The starting design was an antibody Fv seated against the strands and loops of a MoaD/ThiS family protein from Sphingomonadales.

Target: MRICFFGKMGDVIGREVEIEIPASTATVAGLRRLLAEHFPAAAGALGEARLRACIADAMVNDSHSIAGVERVEFFPPLSGG

Starting design: VH: QVQLQESGPGLVKPSETLSLTCTVSGFSITNQNWHWVRQAPGKGLEWLGVIDPYEDTLYNTPFTSRLTISVDTSKNQFSLKLSSVTAADTAVYYCARLRRRSSSHWGQGTLVTVSS VL: EIVLTQSPDFQSVTPKEKVTITCRASQSIEGYLHWYQQKPDQSPKLLIKHGSTLLSGIPSRFSGSGSGTDFTLTINSLEAEDAATYYCQQAFDYPFTFGQGTKLEIK

A model of the two together, with the target as the first chain:
């Protein structure tokens, strides 16, 4: 799975990363936890509700399935937050 | 498909507030970012601002003190108010869905003239 | 703020010729550049998204290339209907910004 990070998160993690997603990671919430393990310095920000997850050009909530998803994008809050 | 339509007065007096509404059809406005863009007659495109699904806003620097963007999810609409207008605010105003990697959607545009 | 500078501002072109329009960003925007066509009294029409991806329904004579700071819109074999103003737009960072526009006319 390709993961894209915008704003300050891109400065900490990198603009794009490729990560293998275990079958046990089924939702966006699980993905945030997996990314926090891969990037401990970003763990606090990855857990914030205002860090937006987008799939197929739509904002998705943390319960959204990531099964078969090829790309997830994370956007910062508009106010810089 | 997704359709956007601007509505509001075409004539506004100087020093008053320009107020426009964008009605979104064929698509829910939730979970998306919504933008306003304007174009003065014979001039280029100028990005005004954006509202996100948490109703947080970001305005282009020249407009931070005068611009308000808001959303009404029950009507599937988002709105623009620009206070203290002058003749320099005469333009065609577009509502739009602008995306970073994906297609965009634009209203037809509405001309607003600022005149006594 | 990311400034986009287009070149040329205006070009008069003979049909069937190749047209090249450039857009230079004041800083790297990676691939987050879009190209729009706007005809008189119409809203902007997206031609190319994210540097080089042609939208469905856009003729194959249009192409985009570049990344980072330097981008190019190319029209191979210009048609009369391509007379319009063309804008680049960056979607890398807020505020989103547009180039100043390039007006194409047919000779």
């Amino acid at each position: 799975m390709r993961i894209c990070f915008f704003g300050k998160m891109g400065d900490v993690i990198g603009r794009e990363v490729e990560i293998e997603i275990p079958a046990s990671t089924a939702t966006v919430a699980g993905l945030r936890r997996l990314l926090a393990e891969h990037f401990p310095a970003a763990a606090g920000a990855l857990g914030e509700a205002r860090l937006r997850a987008c799939i197929a050009d739509a904002m998705v909530n943390d319960s959204h399935s990531i099964a078969g998803v090829e790309r997830v994008e994370f956007f910062p809050p508009l106010s810089g937050g | 498909q997704v359709q956007l339509q601007e509505s509001g007065p075409g004539l506004v007096k100087p020093s008053e507030t320009l107020s426009l509404t964008c009605t979104v059809s064929g698509f829910s406005i939730t979970n998306q970012n919504w933008h306003w863009v304007r174009q003065a007659p014979g001039k280029g495109l100028e990005w005004l601002g954006v509202i996100d699904p948490y109703e947080d806003t970001l305005y282009n620097t020249p407009f931070t003190s005068r611009l308000t963007i808001s959303v009404d999810t029950s009507k599937n609409q988002f709105s623009l108010k620009l206070s203290s207008v002058t003749a320099a605010d005469t333009a065609v105003y577009y509502c739009a869905r602008l995306r970073r990697r994906s297609s965009s959607h634009w209203g037809q545009g509405t001309l607003v003239t600022v005149s006594s | 703020e990311i400034v986009l500078t287009q070149s040329p501002d205006f070009q008069s072109v003979t049909p069937k010729e190749k047209v090249t329009i450039t857009c230079r960003a004041s800083q790297s925007i990676e691939g987050y550049l879009h190209w729009y066509q706007q005809k008189p009294d119409q809203s902007p029409k997206l031609l190319i998204k994210h540097g080089s991806t042609l939208l469905s329904g856009i003729p194959s004579r249009f192409s985009g290339s570049g990344s980072g700071t330097d981008f190019t819109l190319t029209i191979n074999s210009l048609e009369a209907e391509d007379a319009a103003t063309y804008y680049c737009q960056q979607a890398f960072d807020y505020p989103f910004t547009f180039g100043q526009g390039t007006k194409l006319e047919i000779k």

All structures and binding effects here were computed rather than measured. Numbering is sequential along each chain, and binder residues are marked heavy or light.

CDR-H3 reached target D57, R71 and F75, while CDR-H1 and CDR-H2 met target M59, R52 and L78. The light chain covered target F6 and R15 and also touched L78.

## Heavy R99A

With heavy R99A, predicted recognition of the target improved greatly. The CDR-H3 arginine had formed a salt bridge with target D57; alanine gave that up but still lay against it. Heavy S102 gained a backbone hydrogen bond to D57 and heavy D56 reached target L78, while heavy Q32 lost its bond to the D57 backbone. Removing the bulk probably let CDR-H3 settle around the aspartate. This variant became the incumbent.

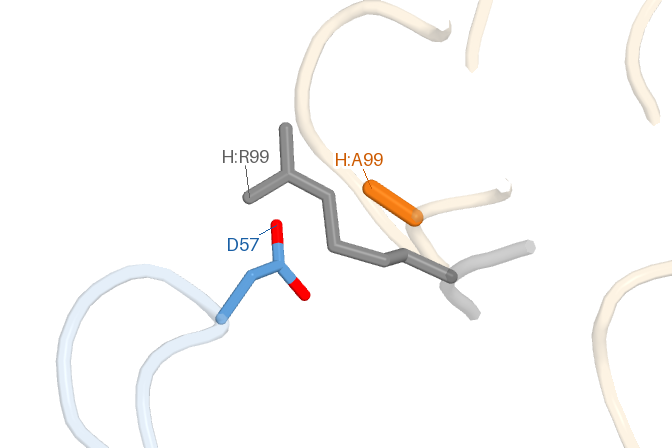
Heavy R99A beside target D57, with the old side chain gray, the new one orange and the target blue. The close-ups each come from a single predicted structure, whose polar contacts are dashed; a bond that most other predictions lack is treated as absent in the text.

## Light F92Y

When light F92Y was made, the binder was predicted to bind worse. The CDR-L3 ring still rested on target R15, and tyrosine added a hydrogen bond to it. The contacts did not explain the loss, and phenylalanine stayed.

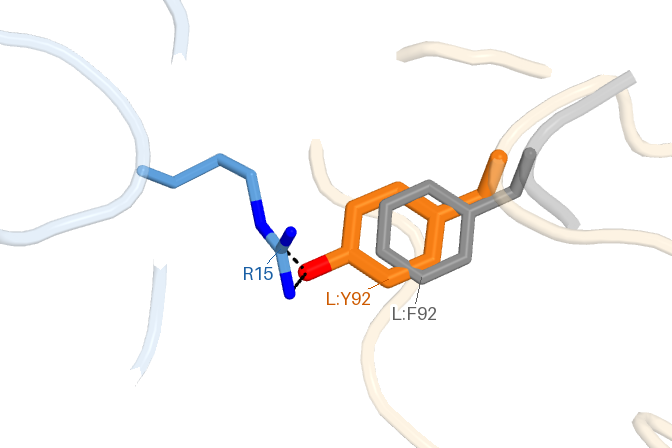
Light F92Y beside target R15.

## Heavy R101K

Applied to the incumbent, heavy R101K strongly disfavored predicted binding. The CDR-H3 arginine had lain against target R71 despite their like charges. The lysine variant could not be placed reliably, so its contacts were unknown, but positive charge alone was apparently no substitute for arginine.

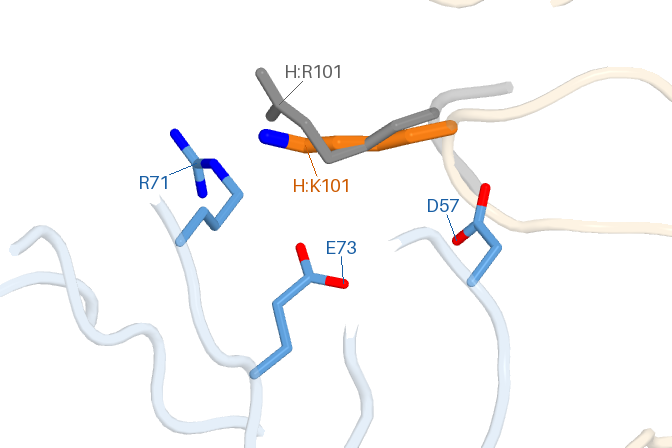
Heavy R101K with target D57, R71 and E73.

## Heavy R101Y

The binder was altered by heavy R101Y, and its modelled grip loosened sharply. Tyrosine removed the like charge near target R71, yet the binding geometry again became uncertain. Arginine's reach and flat, hydrogen-bonding tip may have mattered more than any repulsion, and it was retained.

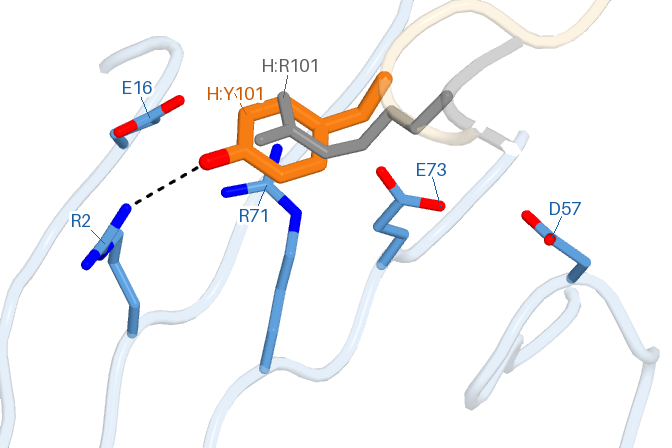
Heavy R101Y with target residues including D57, R71 and E73.

## Heavy S102T

Swapping in heavy S102T gave a stronger predicted binder. Threonine preserved both hydrogen bonds from this CDR-H3 position to target D57 and added packing against target A56 and D57. Its extra methyl group probably filled space beside that loop without sacrificing the hydroxyl. The edit joined heavy R99A in the incumbent.

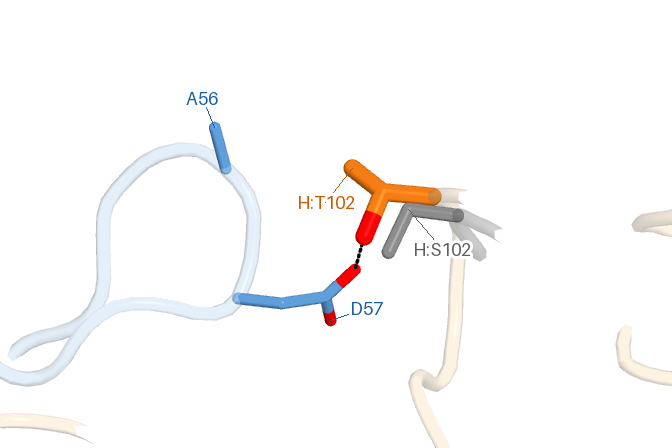
Heavy S102T beside target A56 and D57.

## Light Y94F

With light Y94F, computed recognition continued essentially unaltered. Either ring at this CDR-L3 position leaned on target L78, suggesting that the hydroxyl contributed little to a hydrophobic contact. The incumbent kept tyrosine.

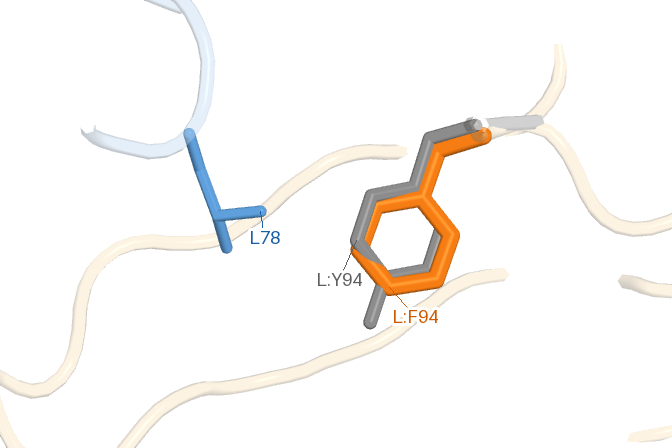
Light Y94F beside target L78.

## Light Y32F

When light Y32F was made, the binder was expected to bind about equally well. The CDR-L1 ring stayed against target F6 but lost the hydrogen bond that tyrosine made to target E73 in the incumbent. Heavy R101 picked up packing and a salt bridge with E73, perhaps compensating. The edit was not carried forward.

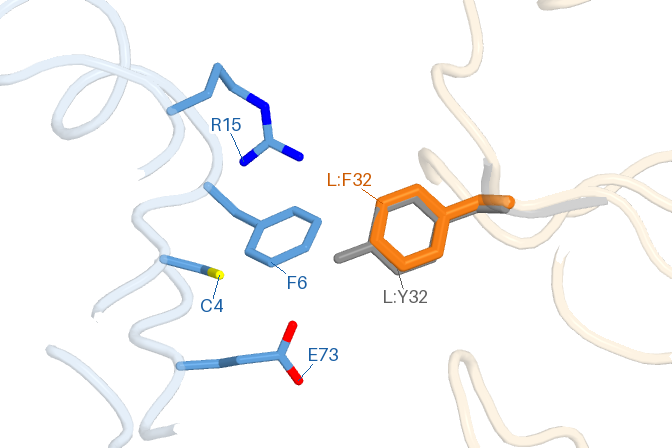
Light Y32F with target C4, F6, R15 and E73.

## Heavy Q32K

Applied to the incumbent, heavy Q32K was roughly neutral for predicted binding. The CDR-H1 glutamine had rested against target A58, which lysine only grazed. A new hydrogen bond from heavy R97 to the backbone of target D57 may have offset that loss. Glutamine stayed.

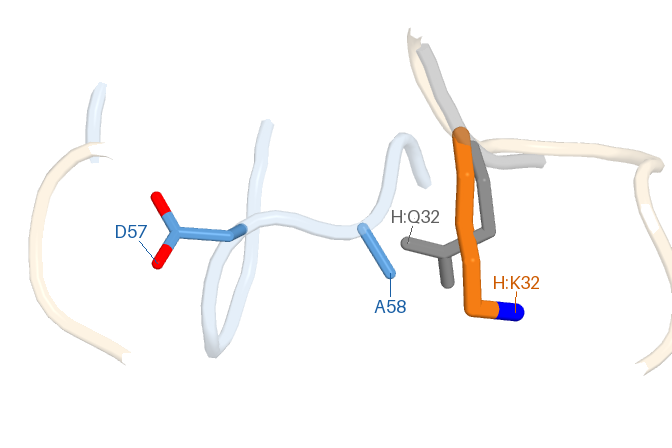
Heavy Q32K beside target D57 and A58.

## Light Y32W

The edit light Y32W loosened the binder's predicted grip. Like phenylalanine, tryptophan kept contact with target F6 and lost the bond to target E73, which paired with heavy R101. This time heavy Q32 also came away from target A58. Since phenylalanine had been tolerated, the larger ring was a likelier cause than the missing hydroxyl. The edit was dropped.

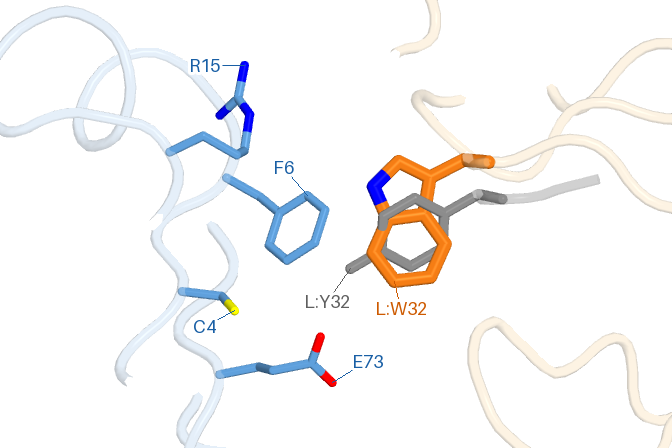
Light Y32W with target C4, F6, R15 and E73.

## Heavy Y54D

Swapping in heavy Y54D left a far weaker predicted binder. The CDR-H2 tyrosine had lain across target R52 and M59; aspartate traded both contacts for a salt bridge to R52. Heavy D56 switched from target R52 to R50, and hydrogen bonds around target D57 rearranged, with heavy R100 losing its backbone bond. The charge pair apparently could not replace the ring's broad surface, and tyrosine stayed.

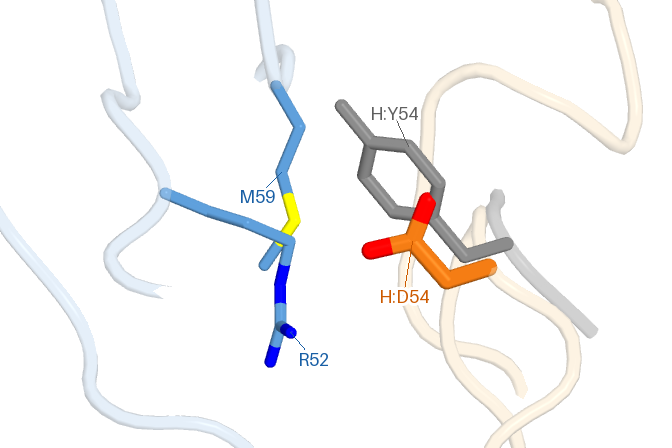
Heavy Y54D beside target R52 and M59.

## Light Y32D

With light Y32D, predicted recognition deteriorated. Aspartate made no lasting contact, forfeiting those with target F6 and E73. Heavy R101 gained contacts with target D57 and E73, while heavy T102 lost its packing on D57. A short, charged group seemed a poor neighbor for an aromatic ring and a glutamate, and the incumbent stood.

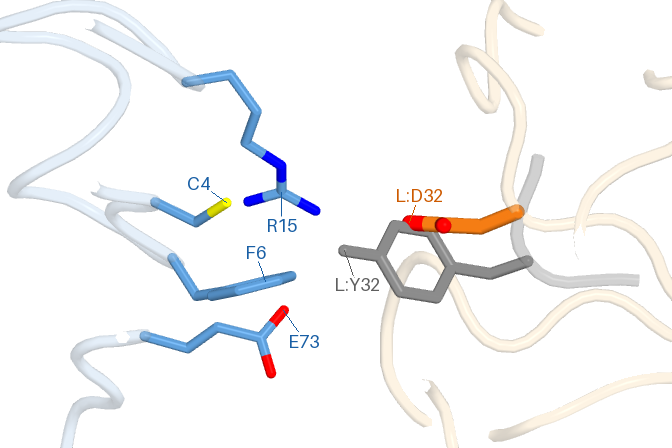
Light Y32D with target C4, F6, R15 and E73.

## Heavy L58Q

When heavy L58Q was made, the modelled binder bound about as well as before. The CDR-H2 leucine had only brushed target L78 and S79, and glutamine brushed L78 alone. With so little contact, polarity probably mattered little. Leucine was kept.

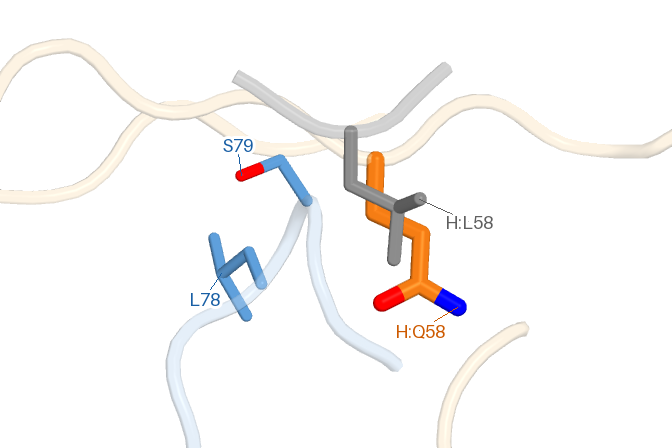
Heavy L58Q beside target L78 and S79.

## Heavy D56E

Applied to the incumbent, heavy D56E made little difference to predicted binding. The longer CDR-H2 acid preserved the salt bridge to target R52 and exchanged packing on target L78 for hydrogen bonds to its backbone and to target S79. That looked like an even trade, and aspartate stayed.

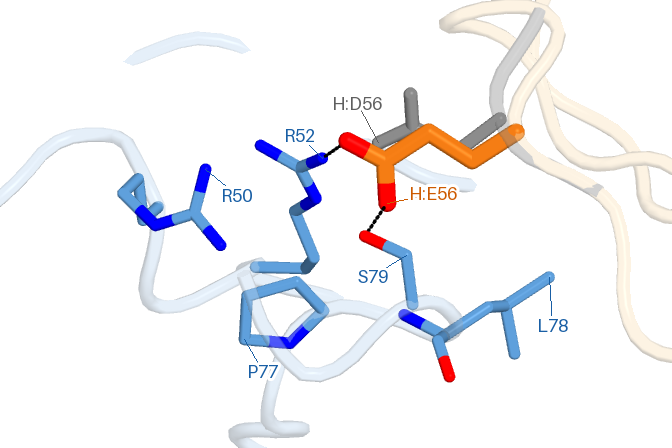
Heavy D56E with target residues including R52, L78 and S79.

## Heavy N33F

The binder was altered by heavy N33F, and its predicted grip tightened. The CDR-H1 asparagine had made no consistent contact, whereas phenylalanine reached target C54 on a strand and M59 in a loop. Sulfur-containing side chains pair well with aromatic rings, so covering this nonpolar patch plausibly explained the gain. The variant became the incumbent.

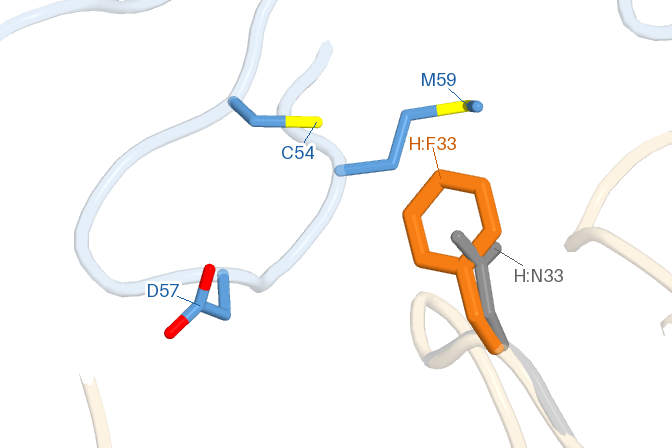
Heavy N33F with target C54, D57 and M59.

## Heavy D56W

Swapping in heavy D56W produced a much weaker predicted binder. Tryptophan lay against target P77 and G81 but gave up the salt bridge to target R52, and light F92 lost a contact with target F6. Given that glutamate had been tolerated, the missing charge was a likely cause, though bulk may have contributed. The edit was discarded.

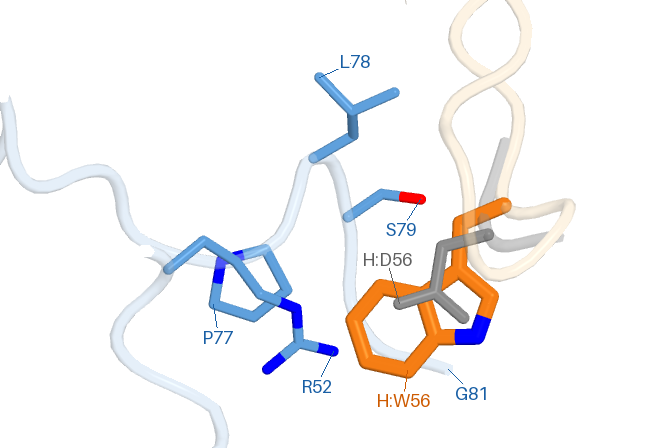
Heavy D56W with target residues including R52, P77 and G81.

## Heavy P53L

With heavy P53L, computed recognition worsened. Leucine touched target M59, as proline had. Heavy F33 gained contact with target L78 and heavy D52 with M59, while light F92 left target F6. These shifts offered no clear explanation; proline may have held CDR-H2 in a useful shape, and it was retained.

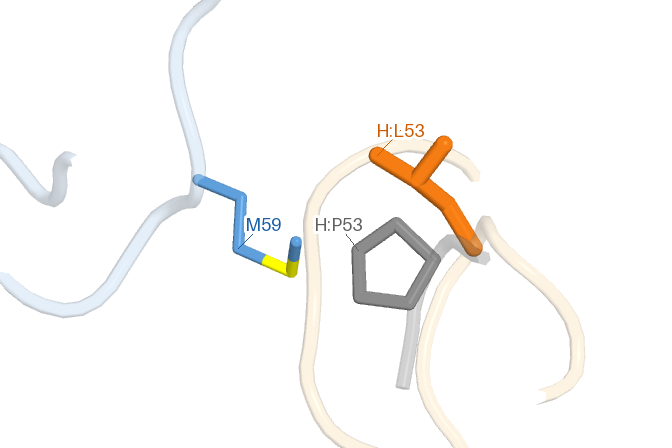
Heavy P53L beside target M59.

## The resulting design

The best design carried heavy N33F + R99A + S102T and was predicted to bind far better than the start, with a confidently modelled interface.

Final design: VH: QVQLQESGPGLVKPSETLSLTCTVSGFSITNQFWHWVRQAPGKGLEWLGVIDPYEDTLYNTPFTSRLTISVDTSKNQFSLKLSSVTAADTAVYYCARLARRTSSHWGQGTLVTVSS VL: EIVLTQSPDFQSVTPKEKVTITCRASQSIEGYLHWYQQKPDQSPKLLIKHGSTLLSGIPSRFSGSGSGTDFTLTINSLEAEDAATYYCQQAFDYPFTFGQGTKLEIK

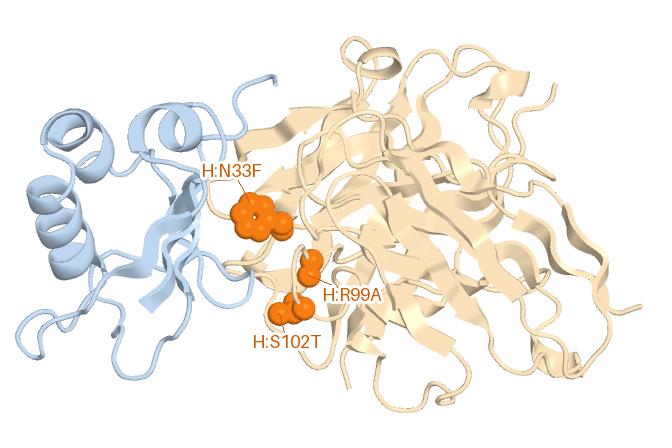
The final complex, with the target pale blue, the binder pale orange and heavy N33F + R99A + S102T as orange spheres.

## What this target wants

Around target D57, the predictions favored close fit and hydrogen bonding: a small alanine at heavy 99, even at the cost of a salt bridge, and threonine at heavy 102. They favored keeping arginine at heavy 101 despite nearby target R71, since both lysine and tyrosine fared far worse.

Across target R52, C54 and M59, they favored phenylalanine at heavy 33, proline at heavy 53 and tyrosine at heavy 54, with either acidic residue at heavy 56 to pair with R52. Target F6 was best served by tyrosine or phenylalanine at light 32, and target R15 by phenylalanine over tyrosine at light 92. Either ring at light 94 suited target L78, while heavy 32 and heavy 58 each tolerated the one substitution tried.

The predictions argued against replacing the rings at heavy 54 or light 32 with aspartate, putting tryptophan at light 32 or heavy 56, and assuming that a new hydrogen bond or salt bridge would by itself improve a design.